The target is a catechol 2,3-dioxygenase-like lactoylglutathione lyase family enzyme from Micromonospora pisi.

Target sequence: MTTRLHHLAITATDLAKSAPGYDAILGVLGYRRHITTDAICTWNGREPEILLYPAEGDDRTPHQHGRPGWQHSAFTVADRATVHAAHEAAVDSGWTVVHPPKEYNYTPGYFAVFVEDLDGVRLEIAHIPATGK

Starting nanobody, numbered sequentially: QVQLAESGGGLVQAGGSLRLSCAASGRDFIIIIMGWFRQAPGKERDFVAGIGSKSGTTYYADSVKGRFTITRDNYKNTLYLQMDSLKPEDTAVYYCKGLFKSASTGTAFDVWGQGTLVTVSS

Folding the sequences together gives this model.
């Protein structure tokens, strides 16, 4: 057994408001909604599983990209068409498009979109062709 | 609850043109993105072109840029692919695909059409 990330948990200011966007984008990535309560929404079908929790306590300050902490998460997808579909799902959901779909020079054919949820949590959806390694 | 029906395939000479249509029918759906894929004999299914519903942005595979044009009629929920300057290597079964969401629940889902054969002879 090799160590792997089992789940990723994200906090939302308003769970009910944020969950539909995750349905659309994670659905493009092959996830499906699993648990739905007032205290949590989860998506499974892929690894890692995704968990969305409501904010606790009095502080409702949104995520500020560039502060110390989680900078973004990246999901790999099988083709560029899926990157485009994720981009359009983000637009449909009212998410912020940080970088529209384009190639990056990290490795040959690296193609990605960067989006932020309603609270500024940043996701990258990338098609990363195998390099033979 | 959504069905996609392709039409317009057929036999055409190299250098010729064809127009494919894909009609989306059903209830309780909002289109997120629609597009065309193709599968040549012995090959995997490849992306050809796509169009975002809200954005109107068009996407093309490099192999078809400048020759193919994707459009959509929002009133008829019909997707079109105008294929010009056709080459024998464009021979394939062309599939329509859509990403949708339920208007009532917000649940996302995708649908494939049955495919339409395009044969380009030299």
């Amino acid at each position: 057994m090799t160590t792997r990330l089992h789940h990723l948990a994200i906090t939302a200011t308003d769970l009910a408001k944020s969950a539909p966007g995750y349905d659309a984008i994670l659905g493009v990535l092959g996830y499906r909604r699993h648990i739905t309560t007032d205290a949590i929404c989860t998506w499974n079908g892929r690894e890692p599983e995704i968990l969305l929790y409501p904010a606790e306590g009095d502080d409702r300050t949104p995520h500020q990209h560039g502060r110390p902490g989680w900078q973004h998460s990246a999901f790999t997808v099988a083709d560029r068409a899926t990157v485009h579909a994720a981009h359009e799902a983000a637009v449909d959901s009212g998410w912020t498009v940080v970088h529209p779909p384009k190639e990056y020079n990290y490795t040959p054919g690296y193609f990605a979109v960067f989006v932020e949820d309603l609270d500024g949590v940043r996701l990258e959806i990338a098609h990363i062709p195998a390099t033979g390694k | 609850q959504v069905q996609l029906a392709e039409s317009g395939g057929g036999l055409v000479q190299a250098g010729g043109s064809l127009r494919l249509s894909c009609a989306a029918s059903g209830r309780d759906f909002i289109i997120i993105i629609m597009g065309w894929f193709r599968q040549a004999p012995g090959k995997e299914r490849d992306f050809v072109a796509g169009i975002g519903s809200k954005s109107g942005t068009t996407y093309y595979a490099d192999s078809v840029k400048g020759r193919f044009t994707i459009t959509r009629d929002n009133y008829k929920n019909t997707l079109y692919l105008q294929m010009d300057s056709l080459k024998p290597e464009d021979t394939a079964v062309y599939y329509c695909k859509g990403l949708f969401k339920s208007a009532s629940t917000g649940t996302a889902f995708d649908v494939w059409g049955q495919g339409t054969l395009v044969t380009v002879s030299s």

All structures and binding effects here are computed predictions, not experimental measurements.

## Mutant 1

What happens when the binder takes Ser55→Lys in CDR2 and Leu99→Val in CDR3?

Result: The modelled interaction gets weaker. In the baseline, Ser55 hydrogen-bonds to target Glu88 and Leu99 rests against target Val28. The mutant cannot be placed reliably, and either edit could be responsible.

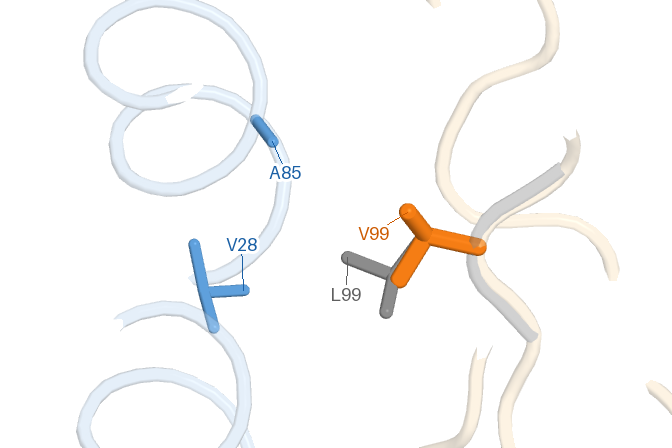
Leu99→Val overlaid on the baseline pose near Val28 and Ala85, with the old side chain gray, the new one orange and target residues blue. In every panel, a dashed line is a polar contact in that particular model; the description keeps to bonds found in a majority of the models.

## Mutant 2

How does Ala108→Thr in CDR3 fare?

Result: It is predicted to be advantageous and becomes the baseline. Both side chains touch Ala24 in a target helix, so the larger threonine may simply fill the space better.

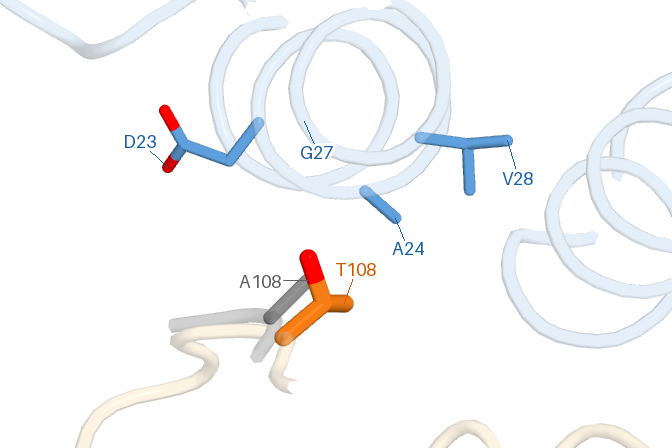
Ala108→Thr with target Asp23, Ala24, Gly27 and Val28.

## Mutant 3

What does Tyr59→Ser in CDR2 do?

Result: The predicted effect is strongly negative. Tyr59 lies against target His84 and Glu88 and hydrogen-bonds to His87 and Glu88. Serine keeps a hydroxyl but probably lacks the reach for these contacts, and no convincing pose emerges.

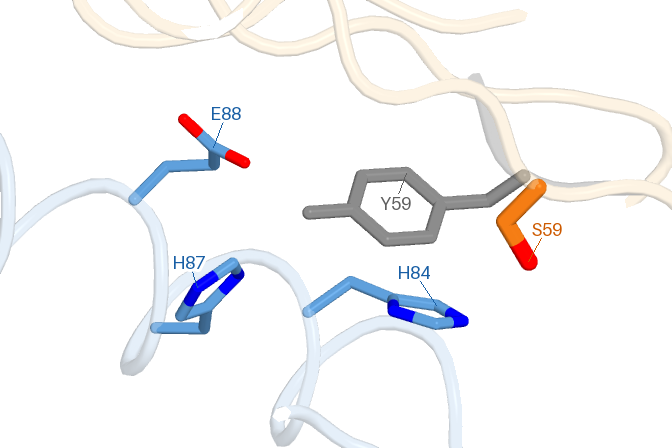
Tyr59→Ser overlaid on the baseline pose near target His84, His87 and Glu88.

## Mutant 4

What follows from Ile33→Leu in CDR1, together with Tyr59→Gln and Leu99→Ile?

Result: The mutant is far less likely to bind, by the model, and its placement is uncertain. Baseline Ile33 contacts target His84, Ala85 and Glu88, while Leu99 contacts Val28 and Ala85. Reshaping both could spoil the fit, but losing the tyrosine might be enough.

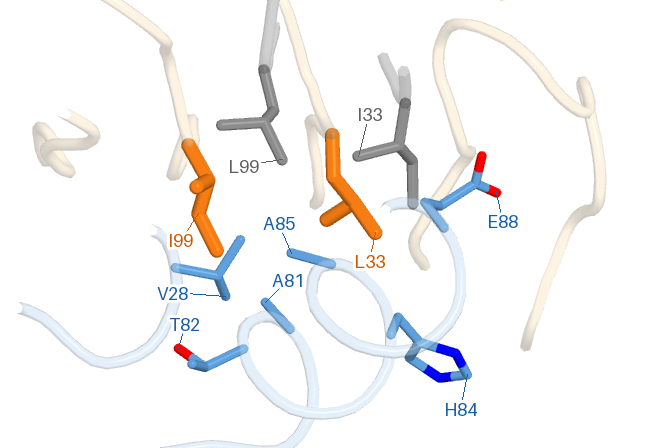
Ile33→Leu and Leu99→Ile near target Val28, His84, Ala85 and Glu88.

## Mutant 5

How does the baseline respond to Ile32→His in CDR1, with Gly52→His and Ser55→Arg in CDR2?

Result: The edits are predicted to be very damaging, leaving no dependable pose. Ile32 sits against target Glu88, Ala89 and Asp92, Gly52 grazes Glu88, and Ser55 hydrogen-bonds to it. Three larger side chains may crowd this helix.

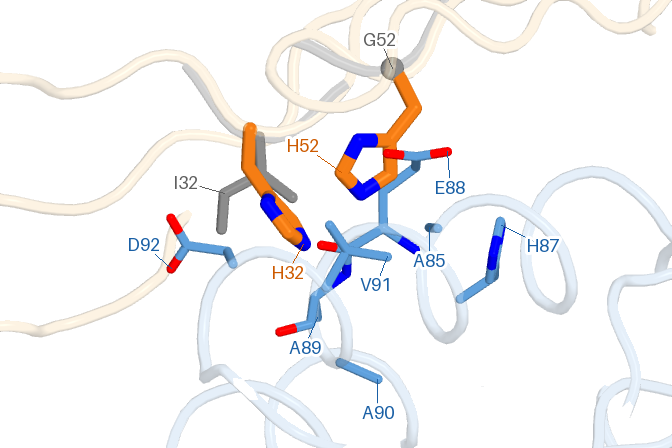
Ile32→His and Gly52→His overlaid on the baseline pose near target Glu88, Ala89 and Asp92.

## Mutant 6

What about Gly52→His alone?

Result: The modelled interaction gets much weaker, again without a settled pose, so this edit could explain the previous outcome by itself. Since glycine hardly contacts target Glu88, its value may lie in leaving room or shaping the loop.

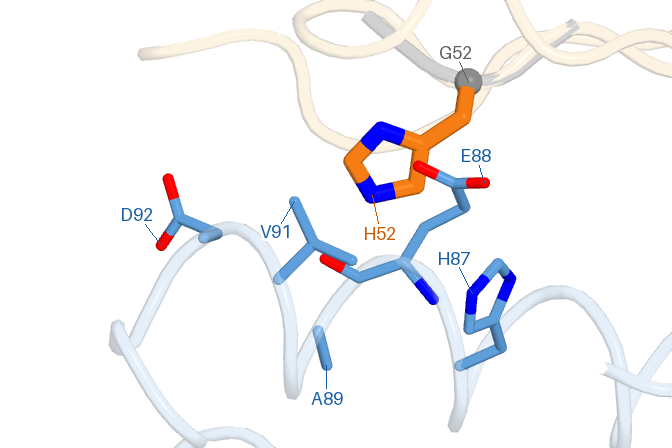
Gly52→His overlaid on the baseline pose near target His87, Glu88 and Val91.

## Mutant 7

What is the effect of Ile33→Thr, Gly52→Ser and Ser55→Thr?

Result: Binding is much less likely, by the model, which finds no clear placement. Threonine offers less hydrophobic surface than Ile33 presents to target His84 and Ala85, and the other edits add bulk near Glu88. Their separate effects are unknown.

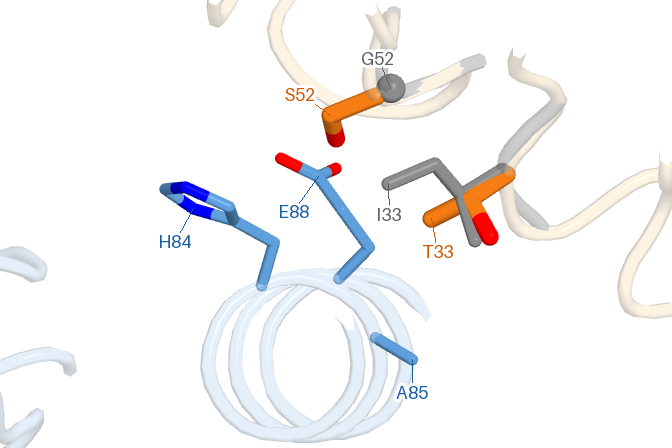
Ile33→Thr and Gly52→Ser overlaid on the baseline pose near target His84, Ala85 and Glu88.

## Mutant 8

What comes of Thr57→Met in CDR2, with Lys101→Arg and Thr108→Val in CDR3?

Result: The predicted effect is positive, and all three carry forward. Thr57 only brushes target Glu88, whereas the longer methionine packs against His87. Arg101 keeps the salt bridge to target Asp92, and Val108 keeps the Ala24 contact with a wholly nonpolar side chain. Better packing is plausible, but no single edit can be credited.

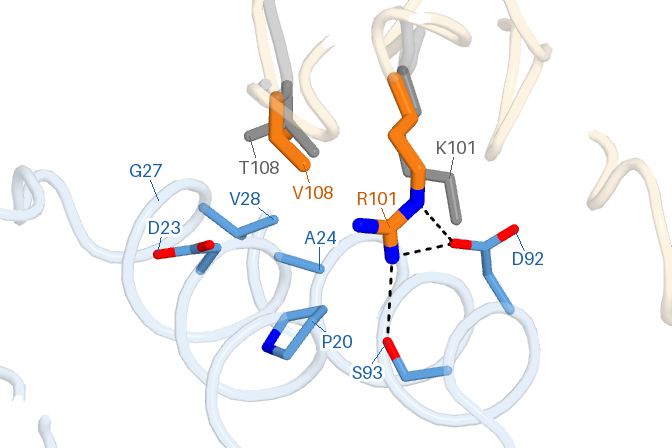
Thr108→Val and Lys101→Arg near target Ala24, Val28 and Asp92.

## Mutant 9

Does Ser53→Asn in CDR2 make a difference?

Result: It is predicted to be tolerated, with essentially no change, so the baseline stays. Both residues make only marginal contact with target Glu88.

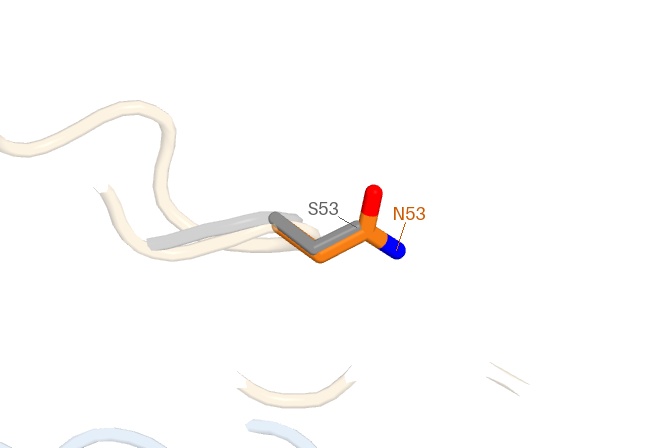
Ser53→Asn, with no target residue close enough to be drawn.

## Mutant 10

How do Ser53→Asp, Ser55→Asn and Leu99→Ser perform together?

Result: The modelled interaction becomes far weaker, and the pose is unresolved. Aspartate could repel target Glu88, asparagine could disturb Ser55's hydrogen bond to it, and serine gives up the leucine surface that meets Val28. Any of these might contribute.

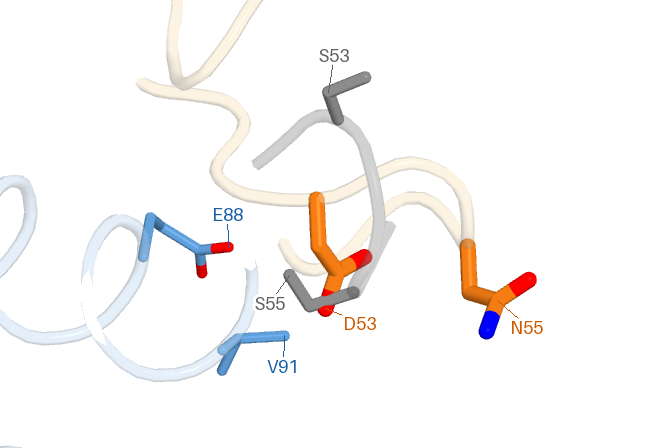
Ser55→Asn and Ser53→Asp overlaid on the baseline pose near target Glu88 and Val91.

## Mutant 11

What does Tyr59→Ile do?

Result: It is predicted to be highly damaging, with no trustworthy pose. Isoleucine cannot supply tyrosine's hydrogen bonds to target His87 and Glu88. Taken with the serine mutant, this suggests that position 59 needs a well-placed polar group.

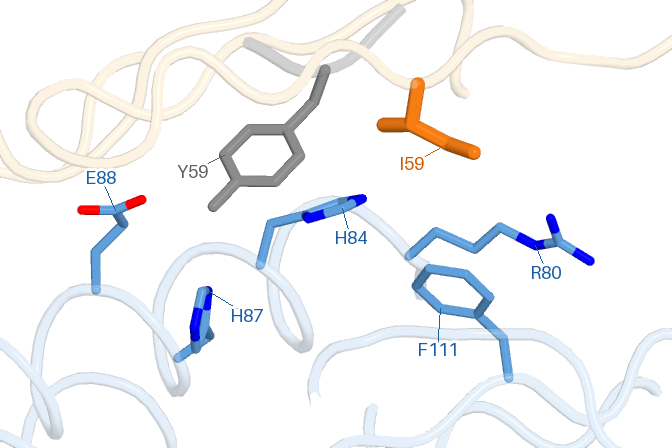
Tyr59→Ile with target Arg80, His84, His87, Glu88 and Phe111.

## Mutant 12

What happens with Ser55→Thr and Tyr59→Asp?

Result: The modelled interaction gets stronger, making this the baseline. Asp59 gives up the tyrosine's contacts with target His87 and Glu88, but forms a salt bridge with Arg80 and both touches and hydrogen-bonds to His84. Thr55 keeps the hydrogen bond to Glu88, adds another involving backbone, and packs against His87, Glu88 and Val91.

Binder Ser53 and Lys54 also gain backbone hydrogen bonds to Glu88, while Ile32 moves from Glu88, Ala89 and Asp92 to Ala85. The binder appears to reseat itself, and the gain belongs to the pair. Thr55 also occurs in mutant 7, so its value may depend on its neighbors.

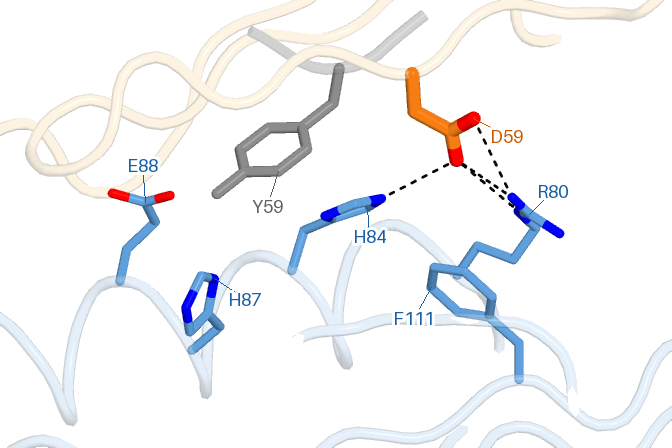
Tyr59→Asp with target Arg80, His84, His87, Glu88 and Phe111.

## Mutant 13

How does the baseline handle Lys54→Glu in CDR2, with Asp59→Gly and Val108→Ile?

Result: The predicted effect is sharply negative, and no firm pose remains. Lys54 touches target Val91 and forms a salt bridge with Asp92, which glutamate would likely repel. Glycine cannot pair with Arg80, and isoleucine adds bulk where Val108 now meets Gly27 and Val28. The lost charge pairs are plausible causes, though neither is isolated.

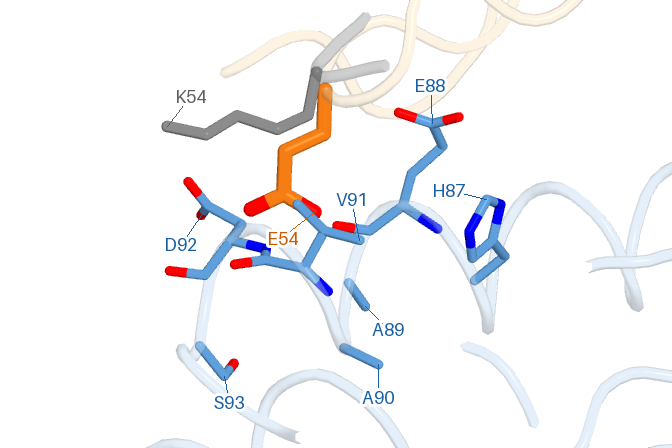
Lys54→Glu overlaid on the baseline pose near target Glu88, Val91 and Asp92.

## Mutant 14

What follows from Gly52→Ser and Asp59→Ala?

Result: By the model, this mutant is far less likely to bind and has no reliable placement. Alanine removes the carboxylate that engages target Arg80 and His84, while serine adds a side chain where glycine skims Glu88. Either could matter.

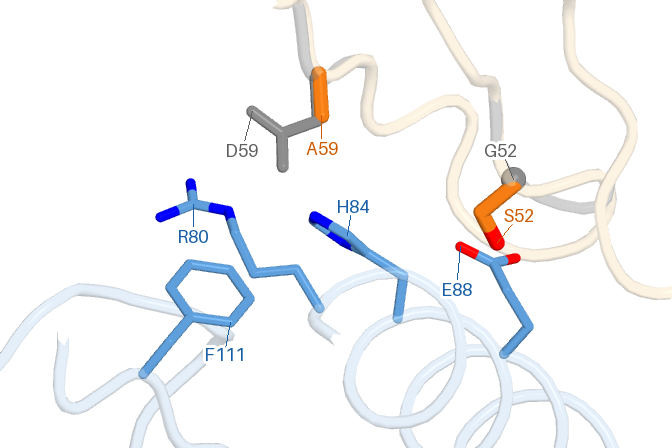
Asp59→Ala and Gly52→Ser overlaid on the baseline pose near target Arg80, His84 and Glu88.

## Mutant 15

What is the effect of Ser53→Gly?

Result: The predicted effect is neutral, and the baseline stays. The backbone hydrogen bond to target Glu88 fades to a slight contact, and binder Val108 loses touch with Val28. The contacts do not explain why these losses cost so little.

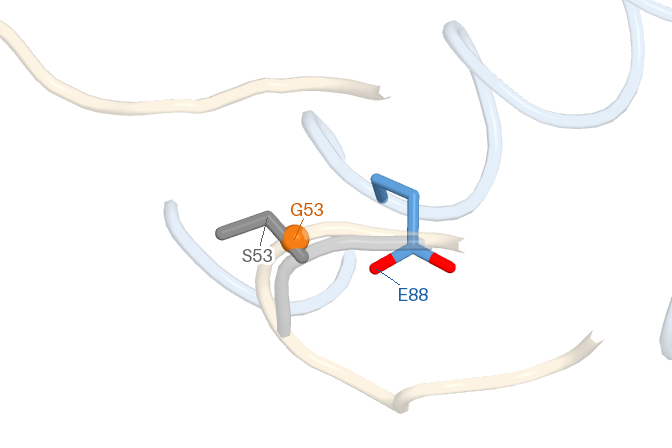
Ser53→Gly with target Glu88.

## What the predictions favor

Mutant 12 is the best design overall, carrying Ser55→Thr, Thr57→Met, Tyr59→Asp, Lys101→Arg and Ala108→Val. It is predicted to bind far better than the start, with moderate confidence in its interface.

Final sequence: QVQLAESGGGLVQAGGSLRLSCAASGRDFIIIIMGWFRQAPGKERDFVAGIGSKTGMTDYADSVKGRFTITRDNYKNTLYLQMDSLKPEDTAVYYCKGLFRSASTGTVFDVWGQGTLVTVSS

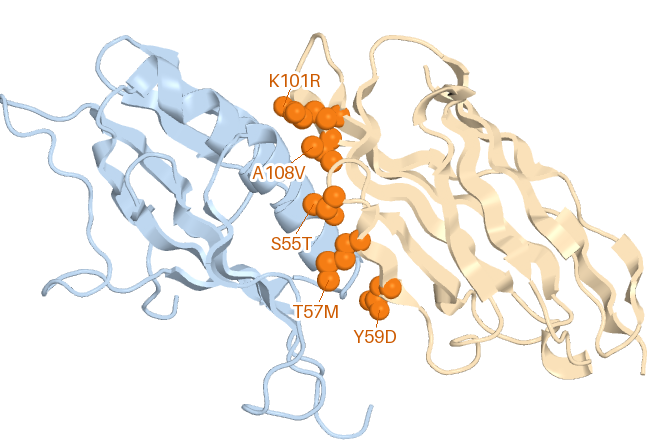
The final complex, with the target pale blue, the binder pale orange and side chains that differ from the start as orange spheres.

The predictions favor a binder whose CDR2 follows the target helix from His84 to Asp92, with complementary charges at both ends. Binder Asp59 pairs with target Arg80, while Lys54 and Arg101 pair with Asp92. Between them, target Glu88 forms hydrogen bonds with binder residues 53 to 55, and a small hydroxyl-bearing side chain suits position 55.

Nonpolar packing completes the modelled interface: binder Ile32 on target Ala85, Ile33 on His84, Met57 on His84 and Pro101, and Val108 on Gly27 and Val28. Position 53 tolerates asparagine or glycine without benefit.

The predictions argue against bulk at Gly52 and against side chains at 59 that cannot make its polar contacts. Reversing the charge at 54 and replacing Ile32, Ile33 or Leu99 also look unfavorable, although those edits are tested only in combinations.